Side-chain changes in a helical minibinder against Staphylococcus TsaE

The binder covered a surface of TsaE formed largely by loops, together with a short stretch of strand and neighbouring helical residues. This surface mixes exposed hydrophobic side chains with acidic and basic ones. TsaE is a bacterial protein involved in the threonylcarbamoyladenosine modification of tRNA.

Target sequence: MIRINNLHEMDTFAAKLVSTLVTGDLILLNGDLGAGKTTLAQFIGKHLGVKRHINSPTFNIIKSYQGSKLKMHHMDCYRLEGMEEDLGFDEYFDDDGISIVEWSQFIQDLLPEEHLTIDIHIINEQERELSLNAQGKHYEAIKEAIENEYFID

Starting binder, 67 residues: EERRRRRRRKLMKFFKFFLKIEKKLRKFFDENPEDVSVEVEDAAFEAFDAIFEITYEELIKILEEEQ

Here is the predicted structure of the unmutated complex.
């Protein structure tokens, strides 16, 4: 569990995460409404060198950004609950850059098996706790590298 | 039940159409970095996002009225 006490610490976490990412990486962001999924995605995009304003893709489903380091495909699947049709997600997962998915449970059957999941737990108005769950050796290495920066008892 | 399937099909068609446009817009700016500034690119995507949102909201209103 990684403790995040304020927005600055979330920004620092995003910087550390981005330092471990390579093209093709898939990050799933989990948490309740208002947990900070979009805020974390914005910080990740910032550290990837995205210059454009990053907005929630809630109604767009998918917004793609070019960063100086990597492309970022930002997805919000909330509006896809109960829909069976594939929007061509593999085209984005297989594209140059990284993919960040909010509400990924609504496209669970379409997700690559290997990924990193970040669960954002609300502690109070300003504080969060992050749980990292890795699927695949590449993501296990990412998880380990990040957690070594955040030594917790 | 059949009405629900028609509504979902219309929504998916709408999403596919706008995602295709977004992709072409991104490709244009990615392939022409020397011709336009980041400020122009940002303005173009803000305008596109506004069109997408307004159009989506009108579509939802129409679909809800069709019951």

All structures and binding outcomes here were estimated by computation, and none was measured. Each round altered the best design so far, called the incumbent, and was compared with it.

Round 1. Met12Phe/Glu46Phe replaced a first-helix methionine that lay against target Met83, Glu85 and Leu87, and a second-helix glutamate with no steady partner. Predicted affinity was essentially unchanged, and the starting design remained the incumbent. Phe12 traded target Met83 for Asp86, while Phe46 found no lasting contact, so the added aromatic surface apparently bought little.

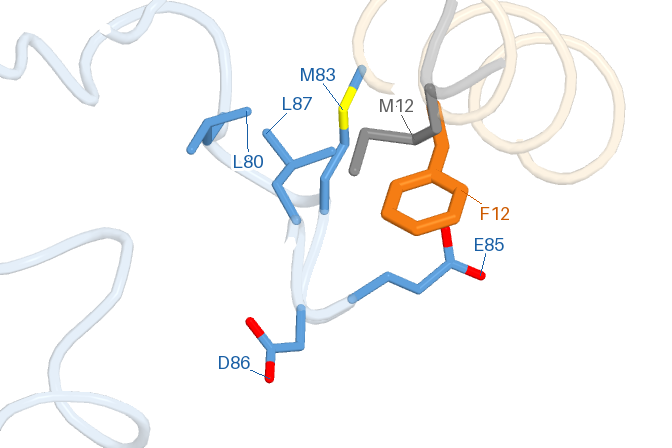
Met12Phe near target Met83, Glu85, Asp86 and Leu87, with the old side chain gray, the new one orange and target residues blue. Throughout, dashed lines are the polar contacts of just the one model drawn; the text counts only contacts that most of the models share.

Round 2. Met12Leu changed the same methionine alone. The variant scored level with the incumbent and was not kept. Leu12 touched only target Glu85, suggesting that the methionine's hydrophobic contacts contributed little.

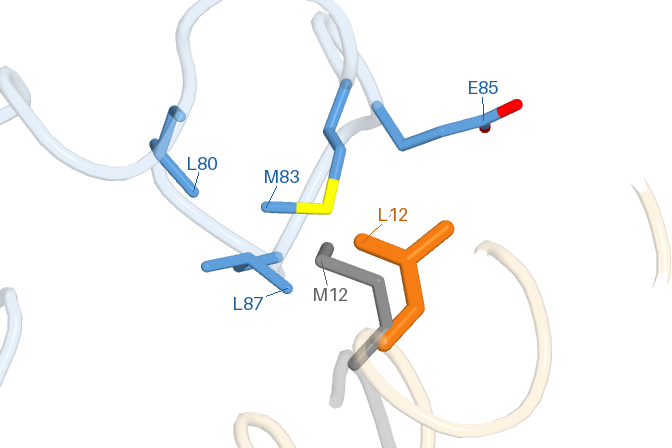
Met12Leu beside target Met83, Glu85 and Leu87.

Round 3. Leu19Val/Asp49Gln/Phe52His involved both helices. Leu19 had rested on target Ile62 and Leu87, Asp49 had hydrogen-bonded to target Asn60 and paired with Lys63, and Phe52 had covered target Phe59 and Asn60. The combination was expected to reduce affinity and was discarded. No reliable complex emerged. Losing the aspartate's charge was a plausible cause, though inseparable from the other changes.

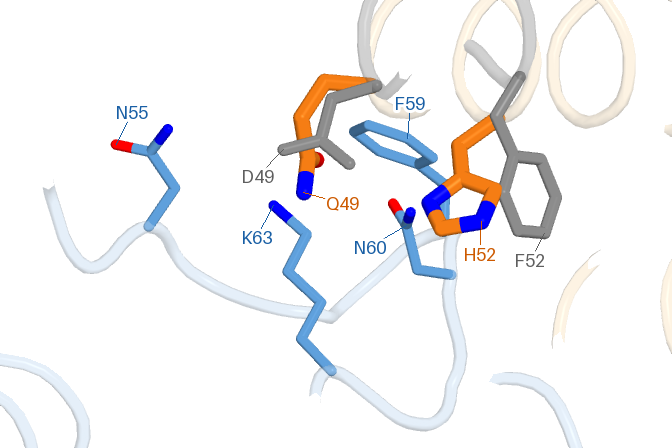
Asp49Gln/Phe52His laid onto the earlier pose, near target Phe59, Asn60 and Lys63.

Round 4. Phe45Tyr added a hydroxyl to a second-helix ring lying against target Arg52. Predicted affinity held steady, and the incumbent stayed. Tyrosine made the same contact, presumably because either ring can accommodate an arginine side chain.

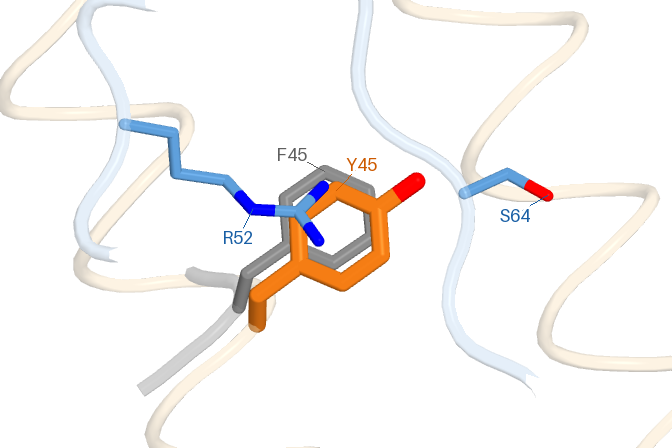
Phe45Tyr with target Arg52 and Ser64.

Round 5. Met12Ile/Leu19Ile/Tyr56Lys altered two first-helix residues that shared target Leu87, plus a second-helix tyrosine that touched target Phe59 and Arg79 and hydrogen-bonded to the latter. The variant was expected to be a weaker binder and was dropped. Its placement was uncertain. A lysine facing Arg79 could have introduced repulsion while removing aromatic packing, but that change was not isolated.

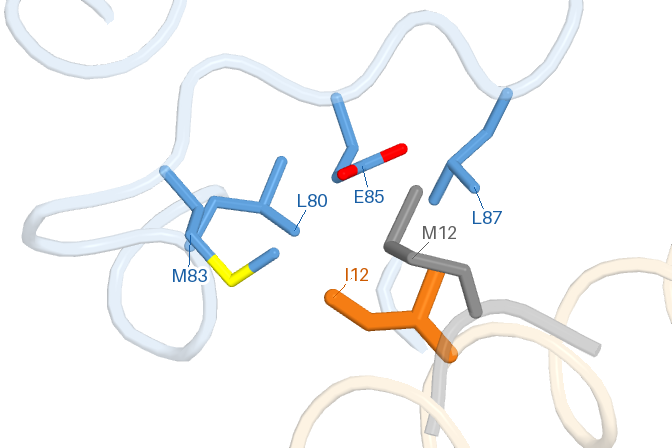
Met12Ile near target Met83, Glu85 and Leu87.

Round 6. Glu22Lys reversed the charge of a first-helix residue that hydrogen-bonded to the backbone of target Ser64. Predicted affinity decreased, so glutamate was retained. The variant could not be positioned with confidence. Lysine cannot accept a backbone hydrogen bond, and its charge probably suited the neighbourhood of target Lys63 poorly.

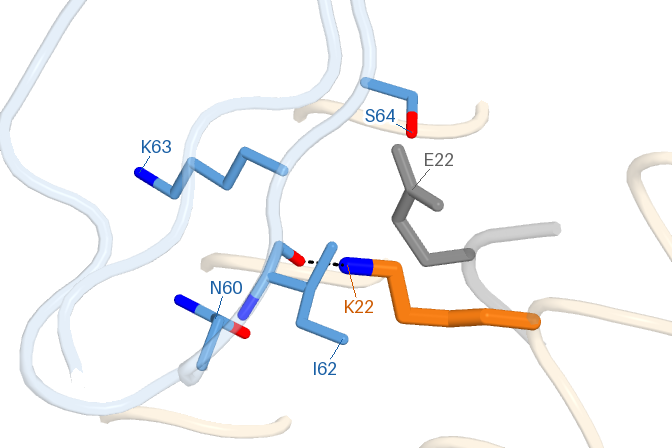
Glu22Lys beside target Ile62, Lys63 and Ser64.

Round 7. Arg26Glu/Phe45Tyr combined the tyrosine substitution facing target Arg52 with replacement of a first-helix arginine that touched target Ser64 and lay near the like-charged Lys71. The pair scored about the same as the incumbent and was set aside. Glu26 formed a salt bridge with target Lys71, Tyr45 hydrogen-bonded to target Arg52, and binder Lys23 reached target Tyr92. These favorable-looking contacts did not explain the flat result.

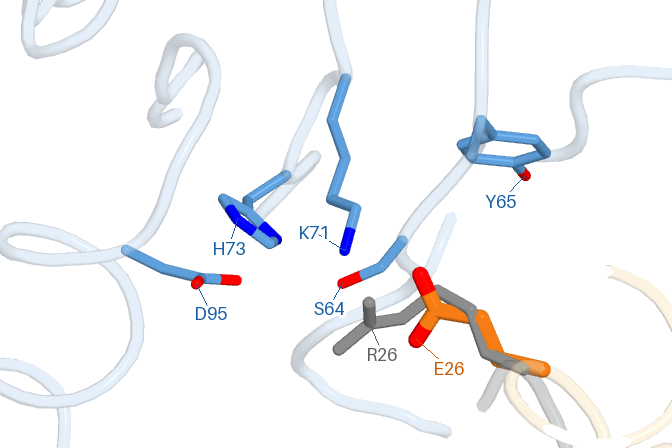
Arg26Glu near target Ser64, Lys71 and His73.

Round 8. Asp42Asn neutralized a second-helix residue that only grazed target Arg52 and His53. This change was expected to enhance affinity, and the variant became the incumbent. Asn42 settled against Arg52 and hydrogen-bonded to the His53 backbone. An amide can both donate and accept hydrogen bonds, which may suit exposed loop backbone better than a carboxylate does.

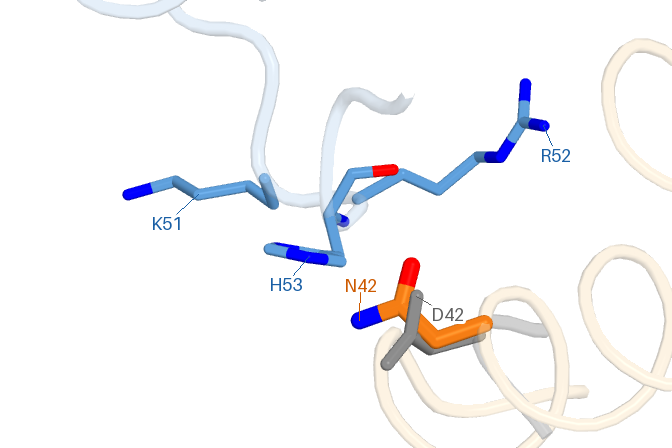
Asp42Asn with target Lys51, Arg52 and His53.

Round 9. Arg8Ser/Leu19Ile/Glu41Asp changed an arginine that now only brushed target Gly82 and Met83, the leucine on target Ile62 and Leu87, and a glutamate without a steady partner. The variant scored below the incumbent and was rejected. It yielded no dependable binding arrangement, and the earlier contacts did not reveal which change was responsible.

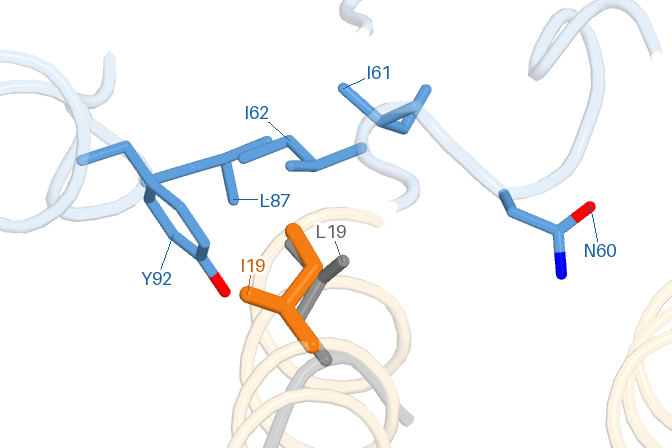
Leu19Ile near target Ile62, Leu87 and Tyr92.

Round 10. Arg26Asn/Phe45His replaced the arginine, then hydrogen-bonded to target Ser64 and still near Lys71, and the ring on target Arg52. Predicted affinity increased, and both changes were carried forward. Asn26 hydrogen-bonded to target Arg52 and the Ser64 backbone, while His45 stayed against Arg52. Binder Glu41 gained a salt bridge to that arginine, and binder Asn42 and Glu46 engaged target His53, although binder Asp30 lost its pairing with target Lys71. A fuller polar network around Arg52 and His53 probably helped, but neither change could be credited alone.

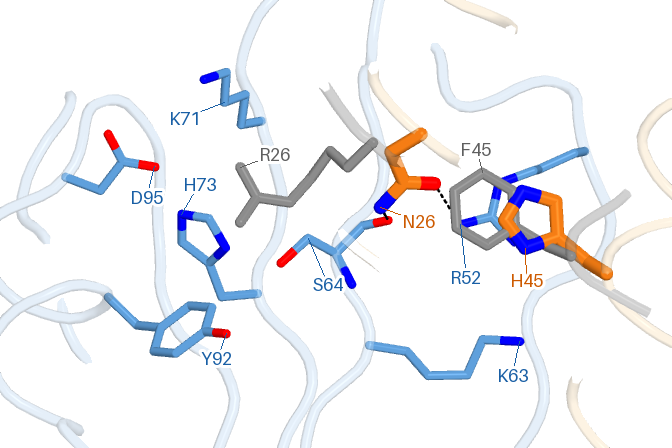
Arg26Asn/Phe45His near target Arg52, Lys63, Ser64 and Lys71.

Round 11. Asp49Glu lengthened the second-helix acid that bonded to target Asn60 and Lys63. Predicted affinity fell sharply, and aspartate stayed. No credible pose was obtained. Because the charge was preserved, the position likely required aspartate's short reach, which would also fit the result with the longer glutamine in round 3.

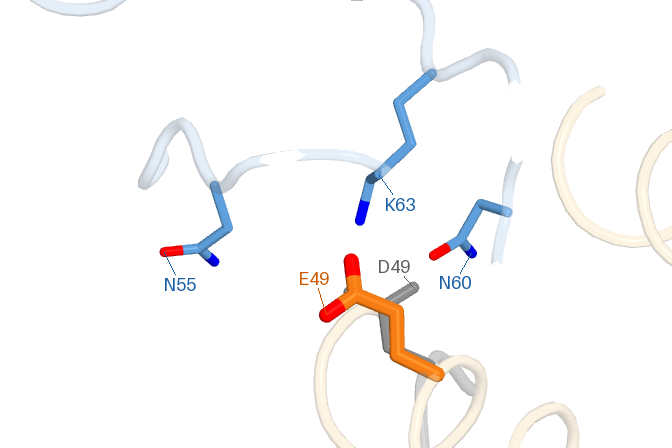
Asp49Glu laid onto the earlier pose, near target Asn55, Asn60 and Lys63.

Round 12. Asn26Arg/Tyr56Ala removed the amide linking target Arg52 and Ser64, and the ring lying on target Phe59 and Arg79. The variant was expected to be a weaker binder and was not adopted. The binder shifted, with Arg26 touching target Ser64, His73 and Tyr92 and pairing with Asp95, but again approaching Lys71. Ala56 retained only target Phe59, and binder Val38 and Glu41 lost their packing on target Lys51 and Arg52. Either change might have loosened the original arrangement.

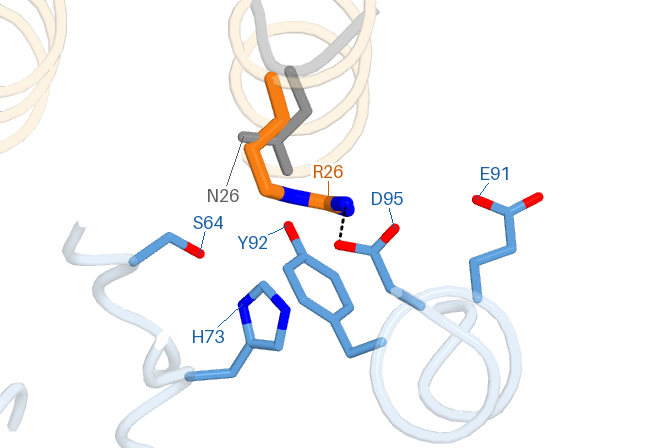
Asn26Arg, with the old binder laid onto the new pose, near target Ser64, His73, Tyr92 and Asp95.

Round 13. Leu19Ile/Glu46Asp/Phe52Thr changed the residues contacting target Ile62 and Leu87, His53, and Phe59 and Asn60, respectively. The variant scored above the incumbent and replaced it. All three new side chains kept their predecessors' partners, and binder Glu22 added packing on target Lys63. The contacts hardly explained the gain, although a subtly better fit was possible. Ile19 was evidently acceptable here, so its presence in rounds 5 and 9 need not have caused those losses.

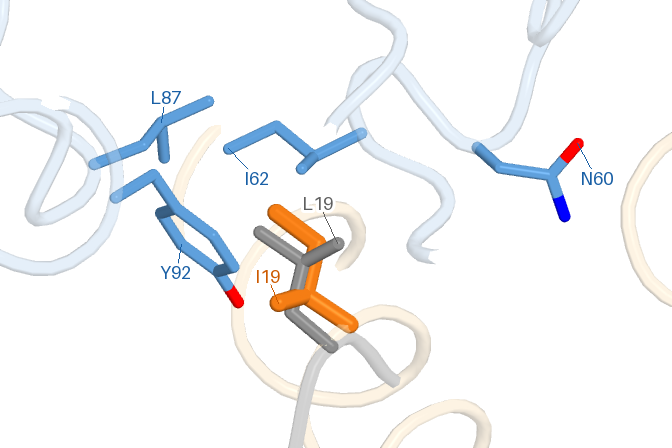
Leu19Ile with target Asn60, Ile62, Leu87 and Tyr92.

Round 14. Phe15Ile/Glu22Asp shortened two first-helix residues. Phe15 had touched target Ile61, Leu80, Met83 and Leu87, while Glu22 had paired with target Arg52, rested on Lys63 and bonded to the Ser64 backbone. The pair was expected to reduce affinity greatly and was discarded. Ile15 reached only Ile61 and Leu87, and Asp22 paired with Lys63 but lost Arg52 and Ser64. Binder Leu11 also left target Met83, and binder Asp49 lost its bond to target Asn60. An underfilled hydrophobic patch was a likely contributor, though the changes were not separated.

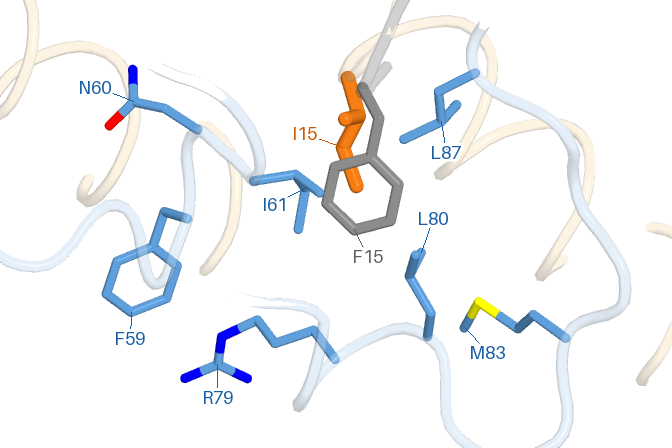
Phe15Ile among target Ile61, Leu80, Met83 and Leu87.

Round 15. Glu22Thr alone replaced the glutamate spanning target Arg52, Lys63 and Ser64. The variant scored far below the incumbent, which was retained. Thr22 touched only target Tyr92, which binder Ile19 now also contacted. Binder Leu11 and Phe15 lost target Met83, and binder Asn26 lost target Arg52. The acid therefore appeared to help hold the first helix in register.

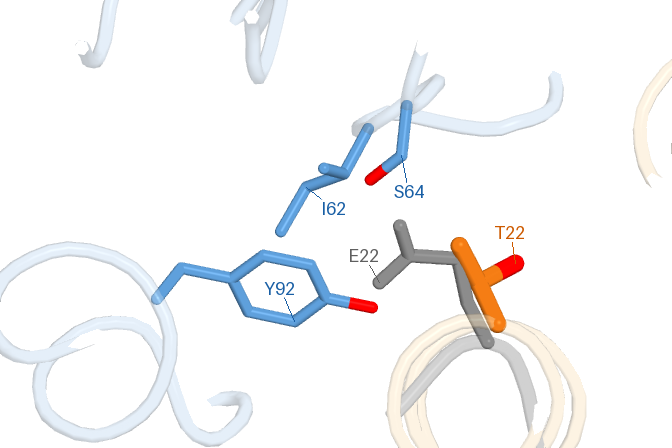
Glu22Thr, with the old binder laid onto the new pose, near target Ile62, Ser64 and Tyr92.

Round 16. Phe18Lys/Glu22Asp/Val38Leu changed a first-helix phenylalanine without steady contacts, the same glutamate, and a second-helix valine on target Lys51. Predicted affinity was little altered, and the incumbent stood. Lys18 skimmed target Asn60, Leu38 added target Arg52, and binder His45 hydrogen-bonded to that arginine. Asp22 paired with target Lys63 and preserved the Ser64 backbone bond. A shorter acid could thus serve in this setting, pointing toward Phe15Ile as the main liability in round 14, without proving it.

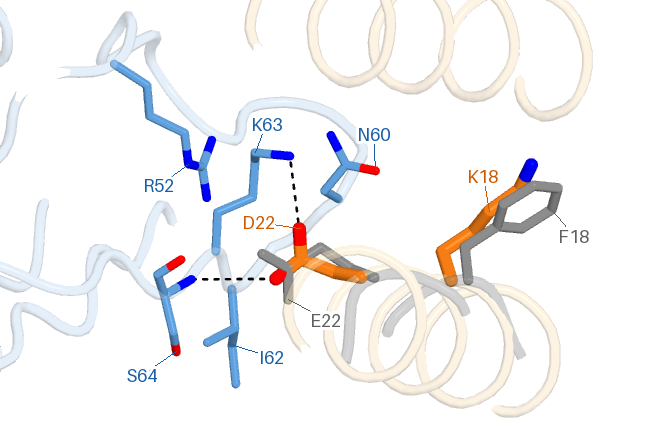
Phe18Lys/Glu22Asp near target Arg52, Asn60, Lys63 and Ser64.

The best design overall came from round 13 and carried Leu19Ile/Arg26Asn/Asp42Asn/Phe45His/Glu46Asp/Phe52Thr. It was expected to be a far stronger binder than the start, and its interface was predicted with confidence.

Final binder: EERRRRRRRKLMKFFKFFIKIEKKLNKFFDENPEDVSVEVENAAHDAFDAITEITYEELIKILEEEQ

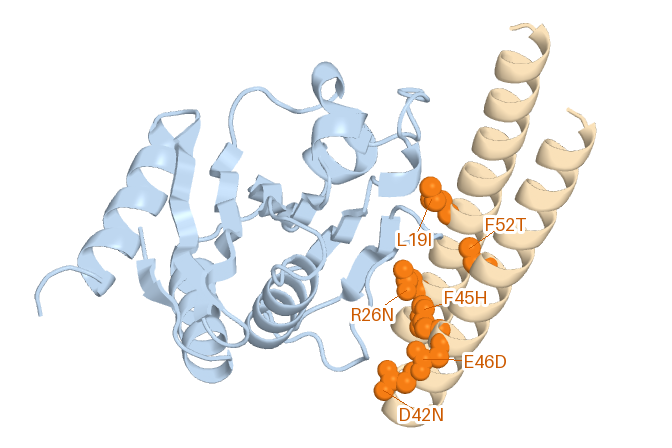
The final complex, with the target pale blue, the binder pale orange and side chains differing from the start as orange spheres.

The predictions favored a binder that joined hydrophobic packing to closely fitted polar contacts. On the first helix, they favored a large aromatic at position 15 over target Ile61, Leu80, Met83 and Leu87, and isoleucine or leucine at 19 against target Ile62 and Leu87. Position 22 called for an acid reaching the target Ser64 backbone amid Arg52 and Lys63. On the second helix, the clearest preferences were asparagine at 42 for the target His53 backbone and aspartate at 49 for target Asn60 and Lys63.

Support for binder Asn26 and His45 around target Arg52, Asp46 at target His53, and Thr52 and Tyr56 on target Phe59 came only from combined changes. Position 12 tolerated leucine or phenylalanine. The predictions argued against lysine or threonine at 22 and a longer side chain at 49 and, less directly, against shrinking Phe15 or replacing Tyr56.